# A Nanobody Against a Phage Protein

The subject of this study was a 119-residue nanobody directed at a phage protein. All structures and effects on binding were computed rather than measured. Residues are numbered sequentially along each chain, not by an antibody scheme.

Target: MTDTAITHGELCIIAERFLRNNGFKVAFHDRFIAAVSTGEQPDALAFRNLASCLIEAKVSRSDFLADRKKRFRVNPELGMGDWRFFICEPGLISIEELPEGWGLLHVKNGRVYKVWGWPGNAVWSSRKPFKANKQAECDYMYSALRRLQIRGYLPEVYAGIPKILKEAV

Starting nanobody: QVQLQESGGGLVQAGGSLRLSCAASGITLSNYPMAWYRQTPGKQRERIAIIYMEGNIYYVDSVKGRFTISRDDAKNTMYLQMNSLIPEDTAVYYCNLLIDEDFKLVQFWGRGTQVTVSS

In silico complex, binder last:
């Protein structure tokens, strides 16, 4: 079985899981669609205390080059994510061609590699490469909570928090 | 102050081997990606191998299987083992360090070392 081409959807799922496994305990991939005023639809967006991280999945050079023209890329202050990364297979995007402030992740054989811009330990909240559009992030999170409200699950926020010590792994 | 010093170049017969070294001072190499570039007369400098901080490595097709990039963290030195050399490998070889200064990419280069492969 030699089909090793990764799809955009697979990258989005991998990106969400990677963020969740790396300290961003509230994470979403591209199957969650929120109405935010800028029109940005992250491939993955995740939150931890005092910081957010956006990942954009790229499977082609043309998709990567087209990304630069989006309004929230030309005007980075309109974009979501205090931290922003591209994720792709090796060879698609080089470090030298990244927009300023953006990092890079590679996926090879299902494993994620931190190629550029991933901070050491507890740096996430203190020195951020972007000043994310926090109103857009609030709209994004409101959309998620609103969906829970509509489906009858929002009252779960009043229940106790079981087994927080066991959420790792 | 970051300084990179290449060594190990020279004249070698086709089919032979050379090992290039890039010693660094003023910075810990394991924190940053490093690469080898080469430049042949009349052509643009090209990256042929890169090693990232997690140890993952990528090569261009023309050297894959023949060249091996490595890093010795204890010696703060990057290497390029070049085997099965062919005349087309004749070039000046440069080591390159990519660092992040306040979210901006900054590149450092060595002065280069000549490799000449005779037929």
């Amino acid at each position: 079985m030699t089909d090793t081409a990764i799809t955009h959807g697979e990258l989005c799922i991998i990106a969400e899981r990677f963020l969740r496994n790396n300290g961003f305990k509230v994470a979403f991939h591209d199957r969650f669609i929120a109405a935010v005023s800028t029109g940005e639809q992250p491939d993955a967006l995740a939150f931890r205390n005092l910081a957010s991280c956006l990942i954009e999945a790229k499977v082609s050079r043309s998709d990567f080059l087209a990304d630069r023209k989006k309004r929230f890329r030309v005007n980075p202050e309109l974009g979501m994510g205090d931290w922003r990364f591209f994720i792709c297979e090796p060879g698609l995007i080089s470090i030298e061609e990244l927009p300023e402030g953006w990092g890079l992740l590679h996926v090879k054989n299902g494993r994620v590699y931190k190629v550029w811009g991933w901070p050491g330990n507890a740096v996430w909240s203190s020195r951020k490469p972007f000043k994310a559009n926090k109103q857009a992030e609030c709209d994004y999170m409101y959309s998620a909570l609103r969906r829970l409200q509509i489906r009858g699950y929002l009252p779960e926020v009043y229940a106790g928090i079981p087994k927080i010590l066991k959420e790792a792994v | 102050q970051v300084q990179l010093q290449e060594s190990g170049g020279g004249l070698v017969q086709a089919g032979g081997s050379l090992r290039l070294s890039c010693a660094a001072s003023g910075i810990t190499l394991s924190n940053y990606p490093m690469a080898w570039y080469r430049q042949t007369p009349g052509k643009q400098r090209e990256r042929i191998a890169i090693i990232y901080m997690e140890g993952n490595i990528y090569y261009v097709d023309s050297v894959k299987g023949r060249f091996t990039i490595s890093r010795d963290d204890a010696k703060n030195t990057m290497y390029l083992q070049m085997n099965s050399l062919i005349p087309e490998d004749t070039a000046v070889y440069y080591c390159n360090l990519l660092i992040d200064e306040d979210f901006k990419l900054v590149q450092f280069w060595g002065r280069g070392t000549q490799v000449t492969v005779s037929s």

In the starting model, the binder's Pro33, Tyr52, Leu98, Asp100 and Leu105 gathered around the target's Ile95 and Trp116. The framework residues Tyr37 and Arg47 made a hydrogen bond and a salt bridge, respectively, with target Glu96. CDR2 lay along the target strand bearing Tyr113, Lys114 and Val115, while CDR3 placed Phe103 against target Trp83, Arg127, Lys128 and Pro129.

Each round altered the best design so far, called the parent sequence.

## Round 1: Tyr52 to Val, Phe103 to Leu

After these substitutions, the binder was predicted to bind far more loosely. Tyr52 had rested on target Ile95, His106 and Val115, and Phe103 beside target Trp83. With both rings replaced by smaller aliphatic groups, no reliable pose emerged, and the loss could not be apportioned.

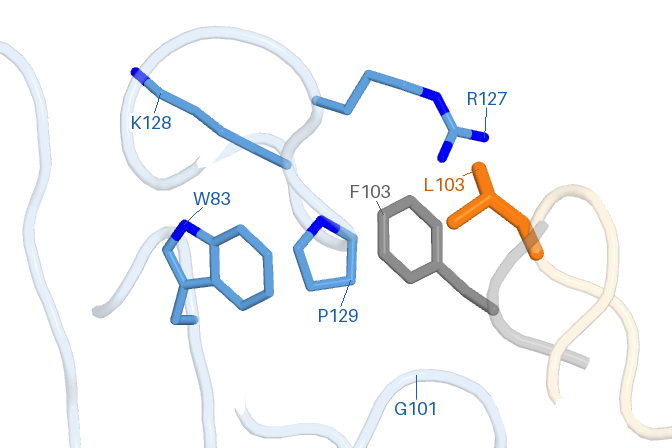
Phe103 to Leu, overlaid on the earlier pose near target Trp83 and Pro129, with the old side chain gray, the new one orange and target residues blue. These views use one predicted model apiece and draw its polar contacts as dashes; a bond that most other predictions lack is treated as absent in the text.

## Round 2: Met53 to Ile

Seemingly, this variant's predicted affinity was higher than that of the parent sequence. Methionine had only grazed target Lys114, and isoleucine made no persistent contact. Elsewhere, the binder's Phe103 gained a backbone-to-backbone hydrogen bond with target Gly101, so the benefit may have been indirect. Ile53 was carried forward.

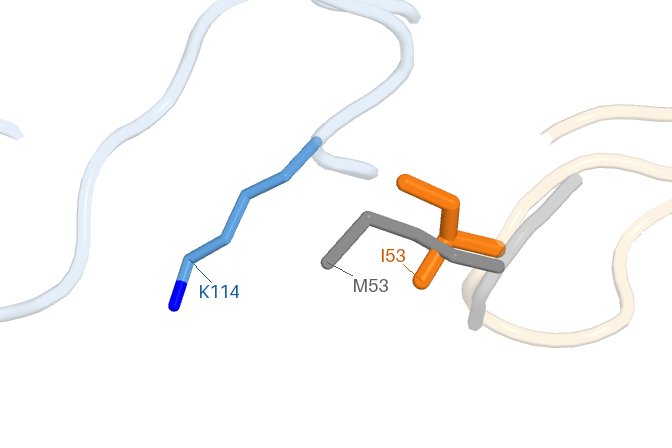
Met53 to Ile beside target Lys114.

## Round 3: Phe103 to Leu

The call for this substitution alone was that predicted binding fell sharply. Phenylalanine had packed against target Trp83 and the Arg127 to Pro129 loop, whereas leucine gave no dependable pose. A broad, flat ring probably fitted that surface in a way a branched chain could not.

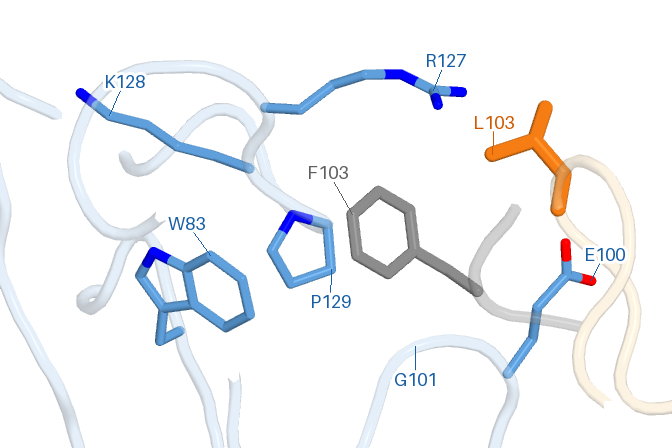
Phe103 to Leu, overlaid on the earlier pose among target Trp83, Arg127, Lys128 and Pro129.

## Round 4: Tyr52 to Ile, Asp102 to Ser

One would expect this variant to bind much more weakly than the parent sequence. It gave up both the ring lying on target Ile95, His106 and Val115 and the carboxylate paired with target Arg127. The complex could not be modelled with confidence, and either loss might have been responsible.

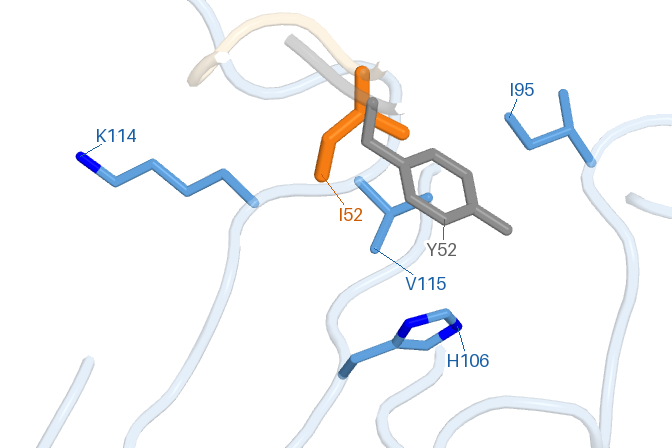
Tyr52 to Ile near target Ile95, His106 and Val115.

## Round 5: Pro33 to Leu, Asn56 to Ile

In this variant, predicted recognition of the target was far poorer. Pro33 had nestled against target Ile95 and Trp116, and Asn56 against Tyr113. No trustworthy pose remained. Leucine may have crowded a site suited to compact proline, although its effect was not isolated.

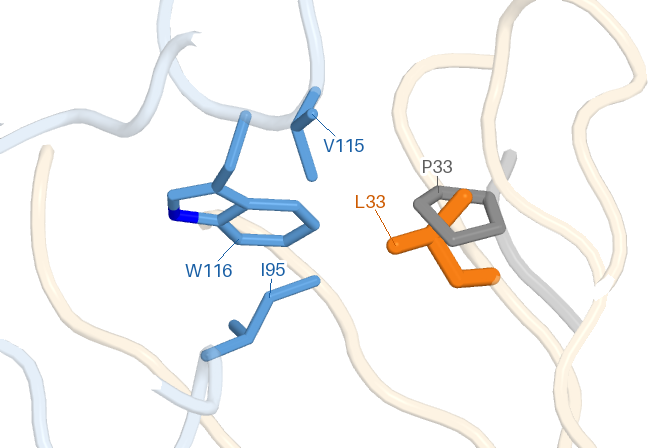
Pro33 to Leu near target Ile95, Val115 and Trp116.

## Round 6: Leu98 to Lys, Ile99 to Val

Taken together, these substitutions were predicted to tighten binding. The binder's Lys98 kept leucine's packing on target Ile95 and Trp116 and formed a salt bridge with Glu96, while Arg47 lost its own. Position 99 merely brushed Trp116 before and after. Lysine's hydrocarbon stem and charged tip plausibly suited this mixed surface, but neither substitution was tested alone. Both entered the parent sequence.

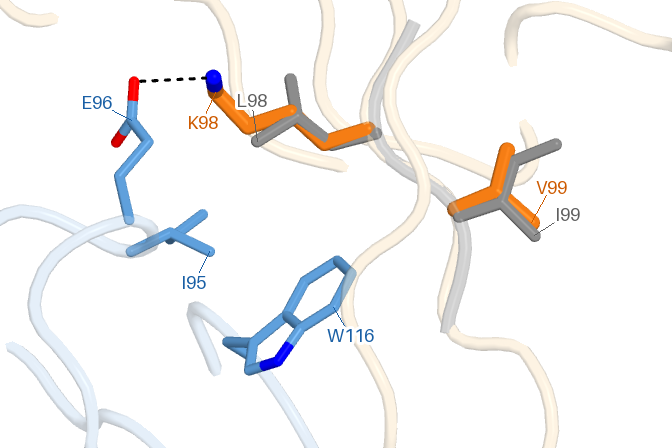
Leu98 to Lys and Ile99 to Val beside target Ile95, Glu96 and Trp116.

## Round 7: Phe103 to Ile, Gln107 to Leu

After this pair, the binder was expected to hold the target far more loosely. Gln107 had scarcely reached target Glu96, whereas Phe103 had packed extensively beside Trp83. The variant had no credible pose, and as in round 3, removal of the ring was the likely cause.

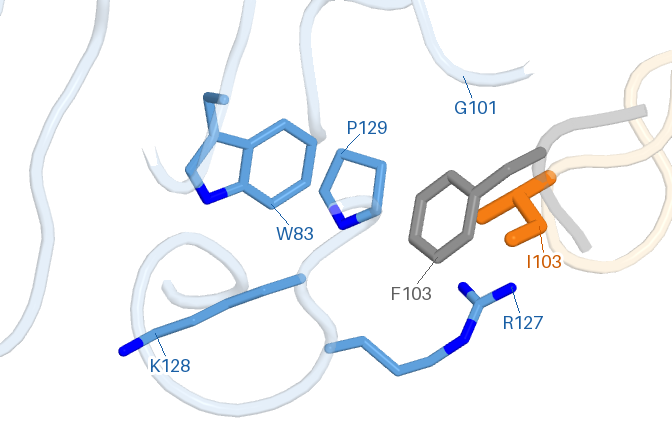
Phe103 to Ile, overlaid on the earlier pose near target Trp83, Arg127 and Pro129.

## Round 8: Tyr58 to His

This variant's predicted affinity seemed about the same as that of the parent sequence. Histidine lay against target Pro90 and Gly91 just as tyrosine had, suggesting that a smaller ring sufficed there. Tyr58 was retained.

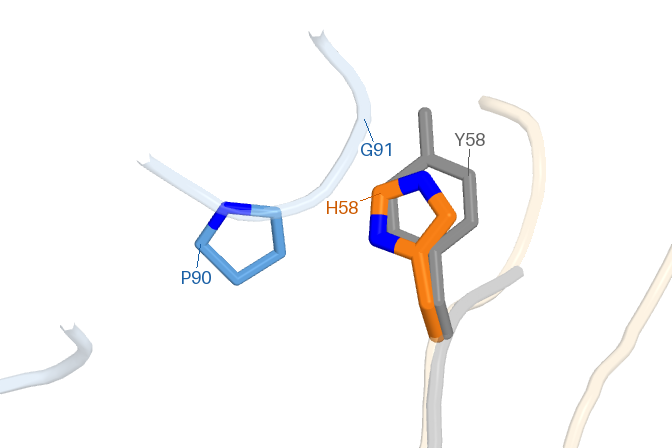
Tyr58 to His beside target Pro90 and Gly91.

## Round 9: Leu105 to Tyr, Gln107 to Ala

Here the prediction was a steep drop in binding. Tyrosine met the same target residues as leucine, namely Ile95, Glu96 and Trp116, while alanine lost glutamine's faint touch on Glu96. The contacts explained little, though the larger ring may have fitted poorly.

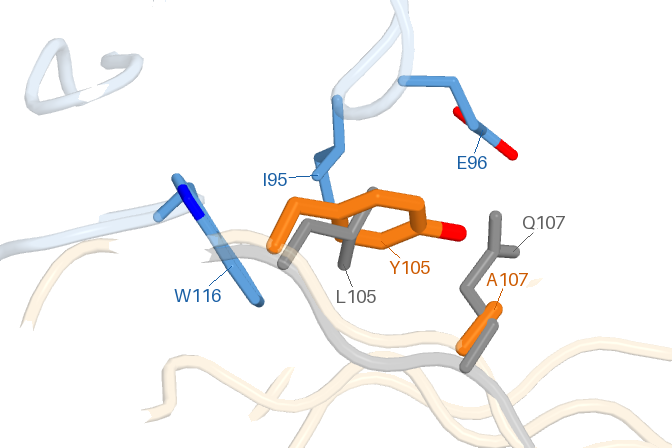
Leu105 to Tyr and Gln107 to Ala near target Ile95, Glu96 and Trp116.

## Round 10: Pro33 to Gln

One would expect this variant to bind far less tightly than the parent sequence. Proline had packed on target Ile95 and Trp116, but glutamine left the binder without a convincing pose. Together with round 5, this suggested that the site needed proline's small size or rigidity.

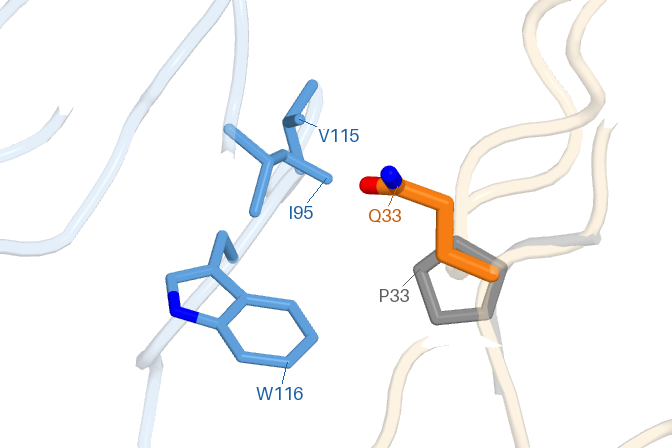
Pro33 to Gln, overlaid on the earlier pose near target Ile95, Val115 and Trp116.

## Round 11: Ile53 to Val, Leu105 to Phe

With these substitutions, computed recognition was much poorer. Ile53 had at most skimmed target Lys114, while Leu105 had sat against Ile95, Glu96 and Trp116. No reliable placement was found. An aromatic ring at 105 was again suspect, though again not isolated.

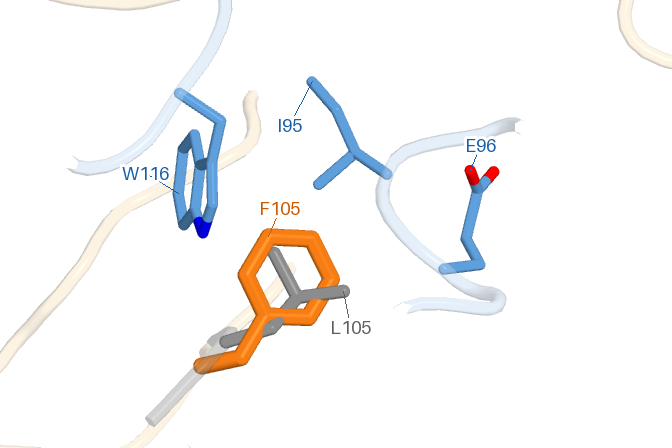
Leu105 to Phe, overlaid on the earlier pose near target Ile95, Glu96 and Trp116.

## Round 12: Val99 to Ile, Phe103 to Leu

This variant may well bind far less tightly than the parent sequence, according to the prediction. Position 99 still only brushed target Trp116. Leu103 reached Pro129 but lost the packing on Trp83, Arg127 and Lys128 and the backbone bond to Gly101, illustrating what the ring had probably supplied.

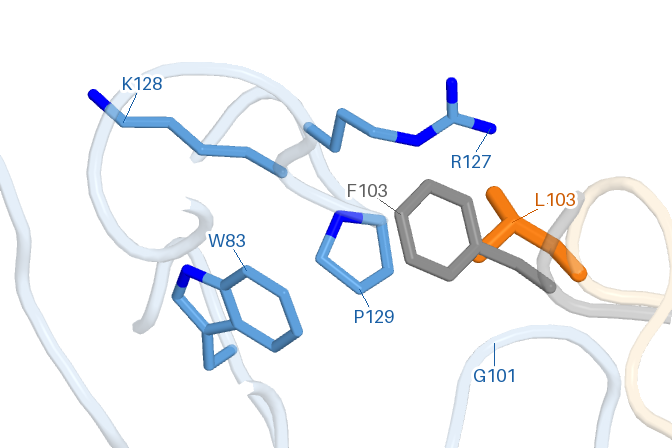
Phe103 to Leu among target Trp83, Gly101, Arg127, Lys128 and Pro129.

## Round 13: Asn56 to Leu

After this substitution, the binder was predicted to bind more loosely. Leucine kept asparagine's packing on target Tyr113 and also reached His106. The added contact did not explain the decline; perhaps this CDR2 position preferred a polar residue.

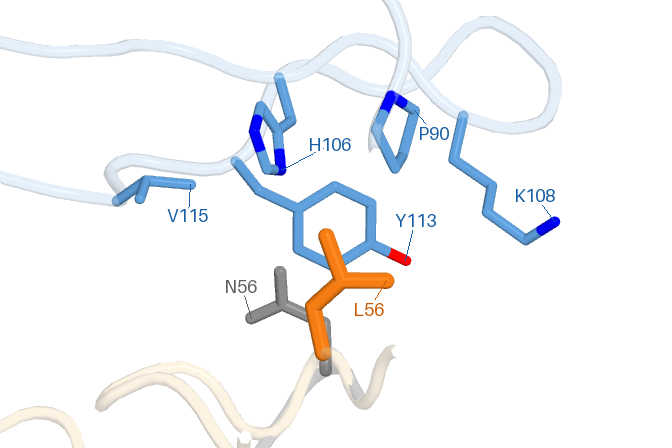
Asn56 to Leu near target His106, Lys108 and Tyr113.

## Round 14: Asp102 to Ser

Computed affinity was apparently about unchanged. The salt bridge with target Arg127 dwindled to a passing contact, so it seemed to contribute little. By inference, the loss of Tyr52 was the likelier cause of the result in round 4. Asp102 stayed in the parent sequence.

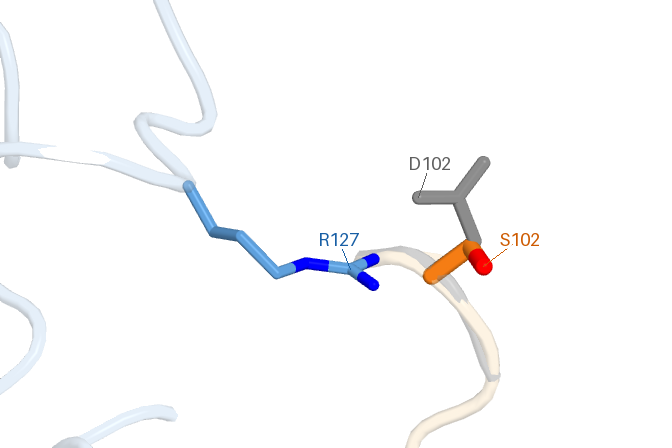
Asp102 to Ser beside target Arg127.

## Round 15: Ile53 to Leu, Phe103 to Tyr

The call for this pair was a large fall in predicted binding. Position 53 remained marginal to target Lys114. Tyr103 preserved phenylalanine's contacts and added a hydrogen bond to the backbone of target Arg127, so the contacts did not account for the outcome. Burying a hydroxyl may have been costly, or Leu53 may have disturbed CDR2.

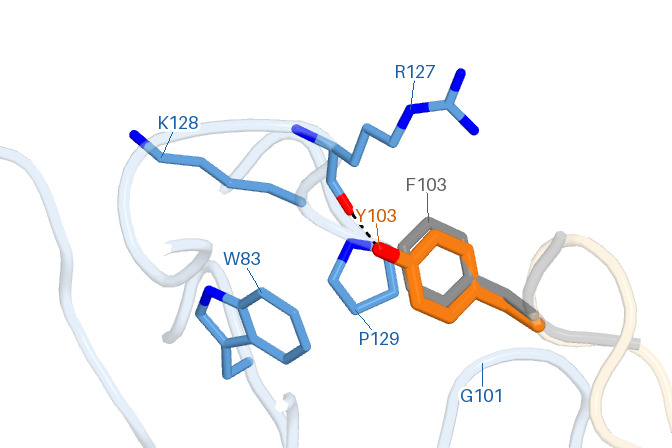
Phe103 to Tyr among target Trp83, Gly101, Arg127, Lys128 and Pro129.

## Round 16: Leu105 to Arg

One would expect this variant to bind much more weakly. Arginine kept leucine's packing partners and hydrogen-bonded to the backbone of target Ile95, Glu96 and Leu98. However, the binder's Phe103 lost its bond to target Gly101, and its Lys104 no longer packed on target Glu100. Like the aromatic replacements, arginine may have been too large, displacing the neighboring stretch of CDR3.

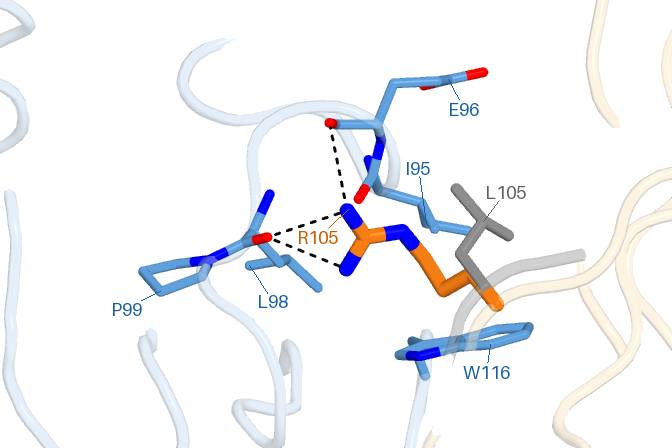
Leu105 to Arg near target Ile95, Glu96, Leu98 and Trp116.

## Round 17: Tyr32 to His, Asp100 to Asn

In this variant, predicted recognition was better. Neither residue at binder position 32 made lasting contact, and Asn100 packed on target Trp116 as aspartate had. The contacts left the gain unexplained, although a neutral amide may have been easier to bury against tryptophan. Both substitutions were kept.

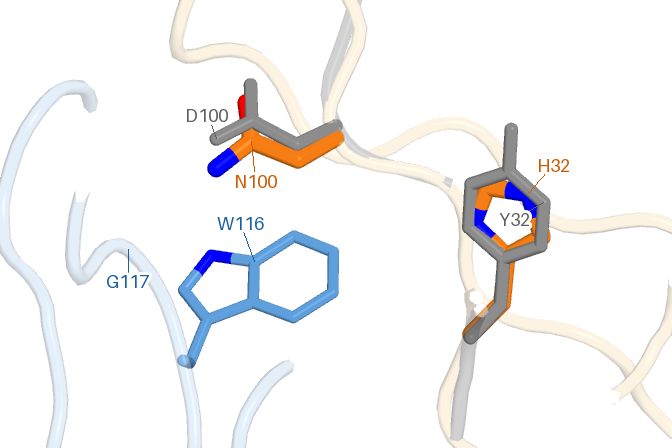
Tyr32 to His and Asp100 to Asn, with target Trp116 and Gly117.

## The resulting design

The round 17 variant was the best overall, carrying His32, Ile53, Lys98, Val99 and Asn100. Its interface was modelled with confidence, and it was predicted to bind far better than the starting nanobody.

Final nanobody: QVQLQESGGGLVQAGGSLRLSCAASGITLSNHPMAWYRQTPGKQRERIAIIYIEGNIYYVDSVKGRFTISRDDAKNTMYLQMNSLIPEDTAVYYCNLKVNEDFKLVQFWGRGTQVTVSS

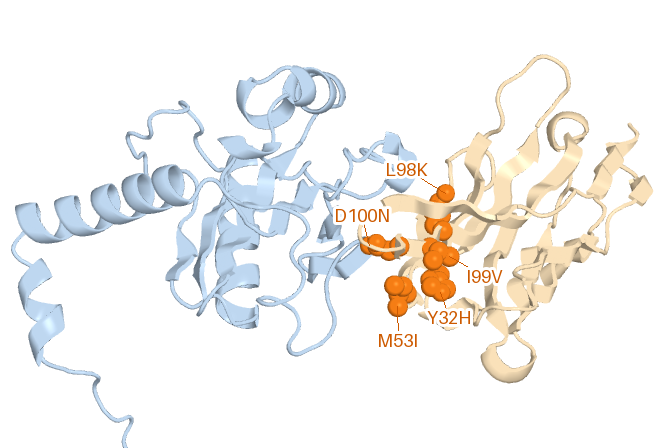
The final complex, with the target pale blue, the binder pale orange and side chains that differ from the start as orange spheres.

## What the target asks of a binder

The predictions favored close-fitting packing on two target surfaces. Around Ile95 and Trp116, they favored the binder's compact Pro33, medium-sized Leu105 and, on less direct evidence, aromatic Tyr52. Beside Trp83 and Pro129, they favored phenylalanine at binder position 103.

The best design also paired Lys98 with target Glu96 and set neutral Asn100 against Trp116, though each arrived with a second substitution. Isoleucine was preferred to methionine at binder position 53, and asparagine to leucine at 56. Position 58 tolerated histidine, and 102 tolerated serine.

The predictions argued against aliphatic replacements for Tyr52 or Phe103 and against longer side chains at 33 or 105. Extra contacts or hydrogen bonds did not by themselves improve predicted binding.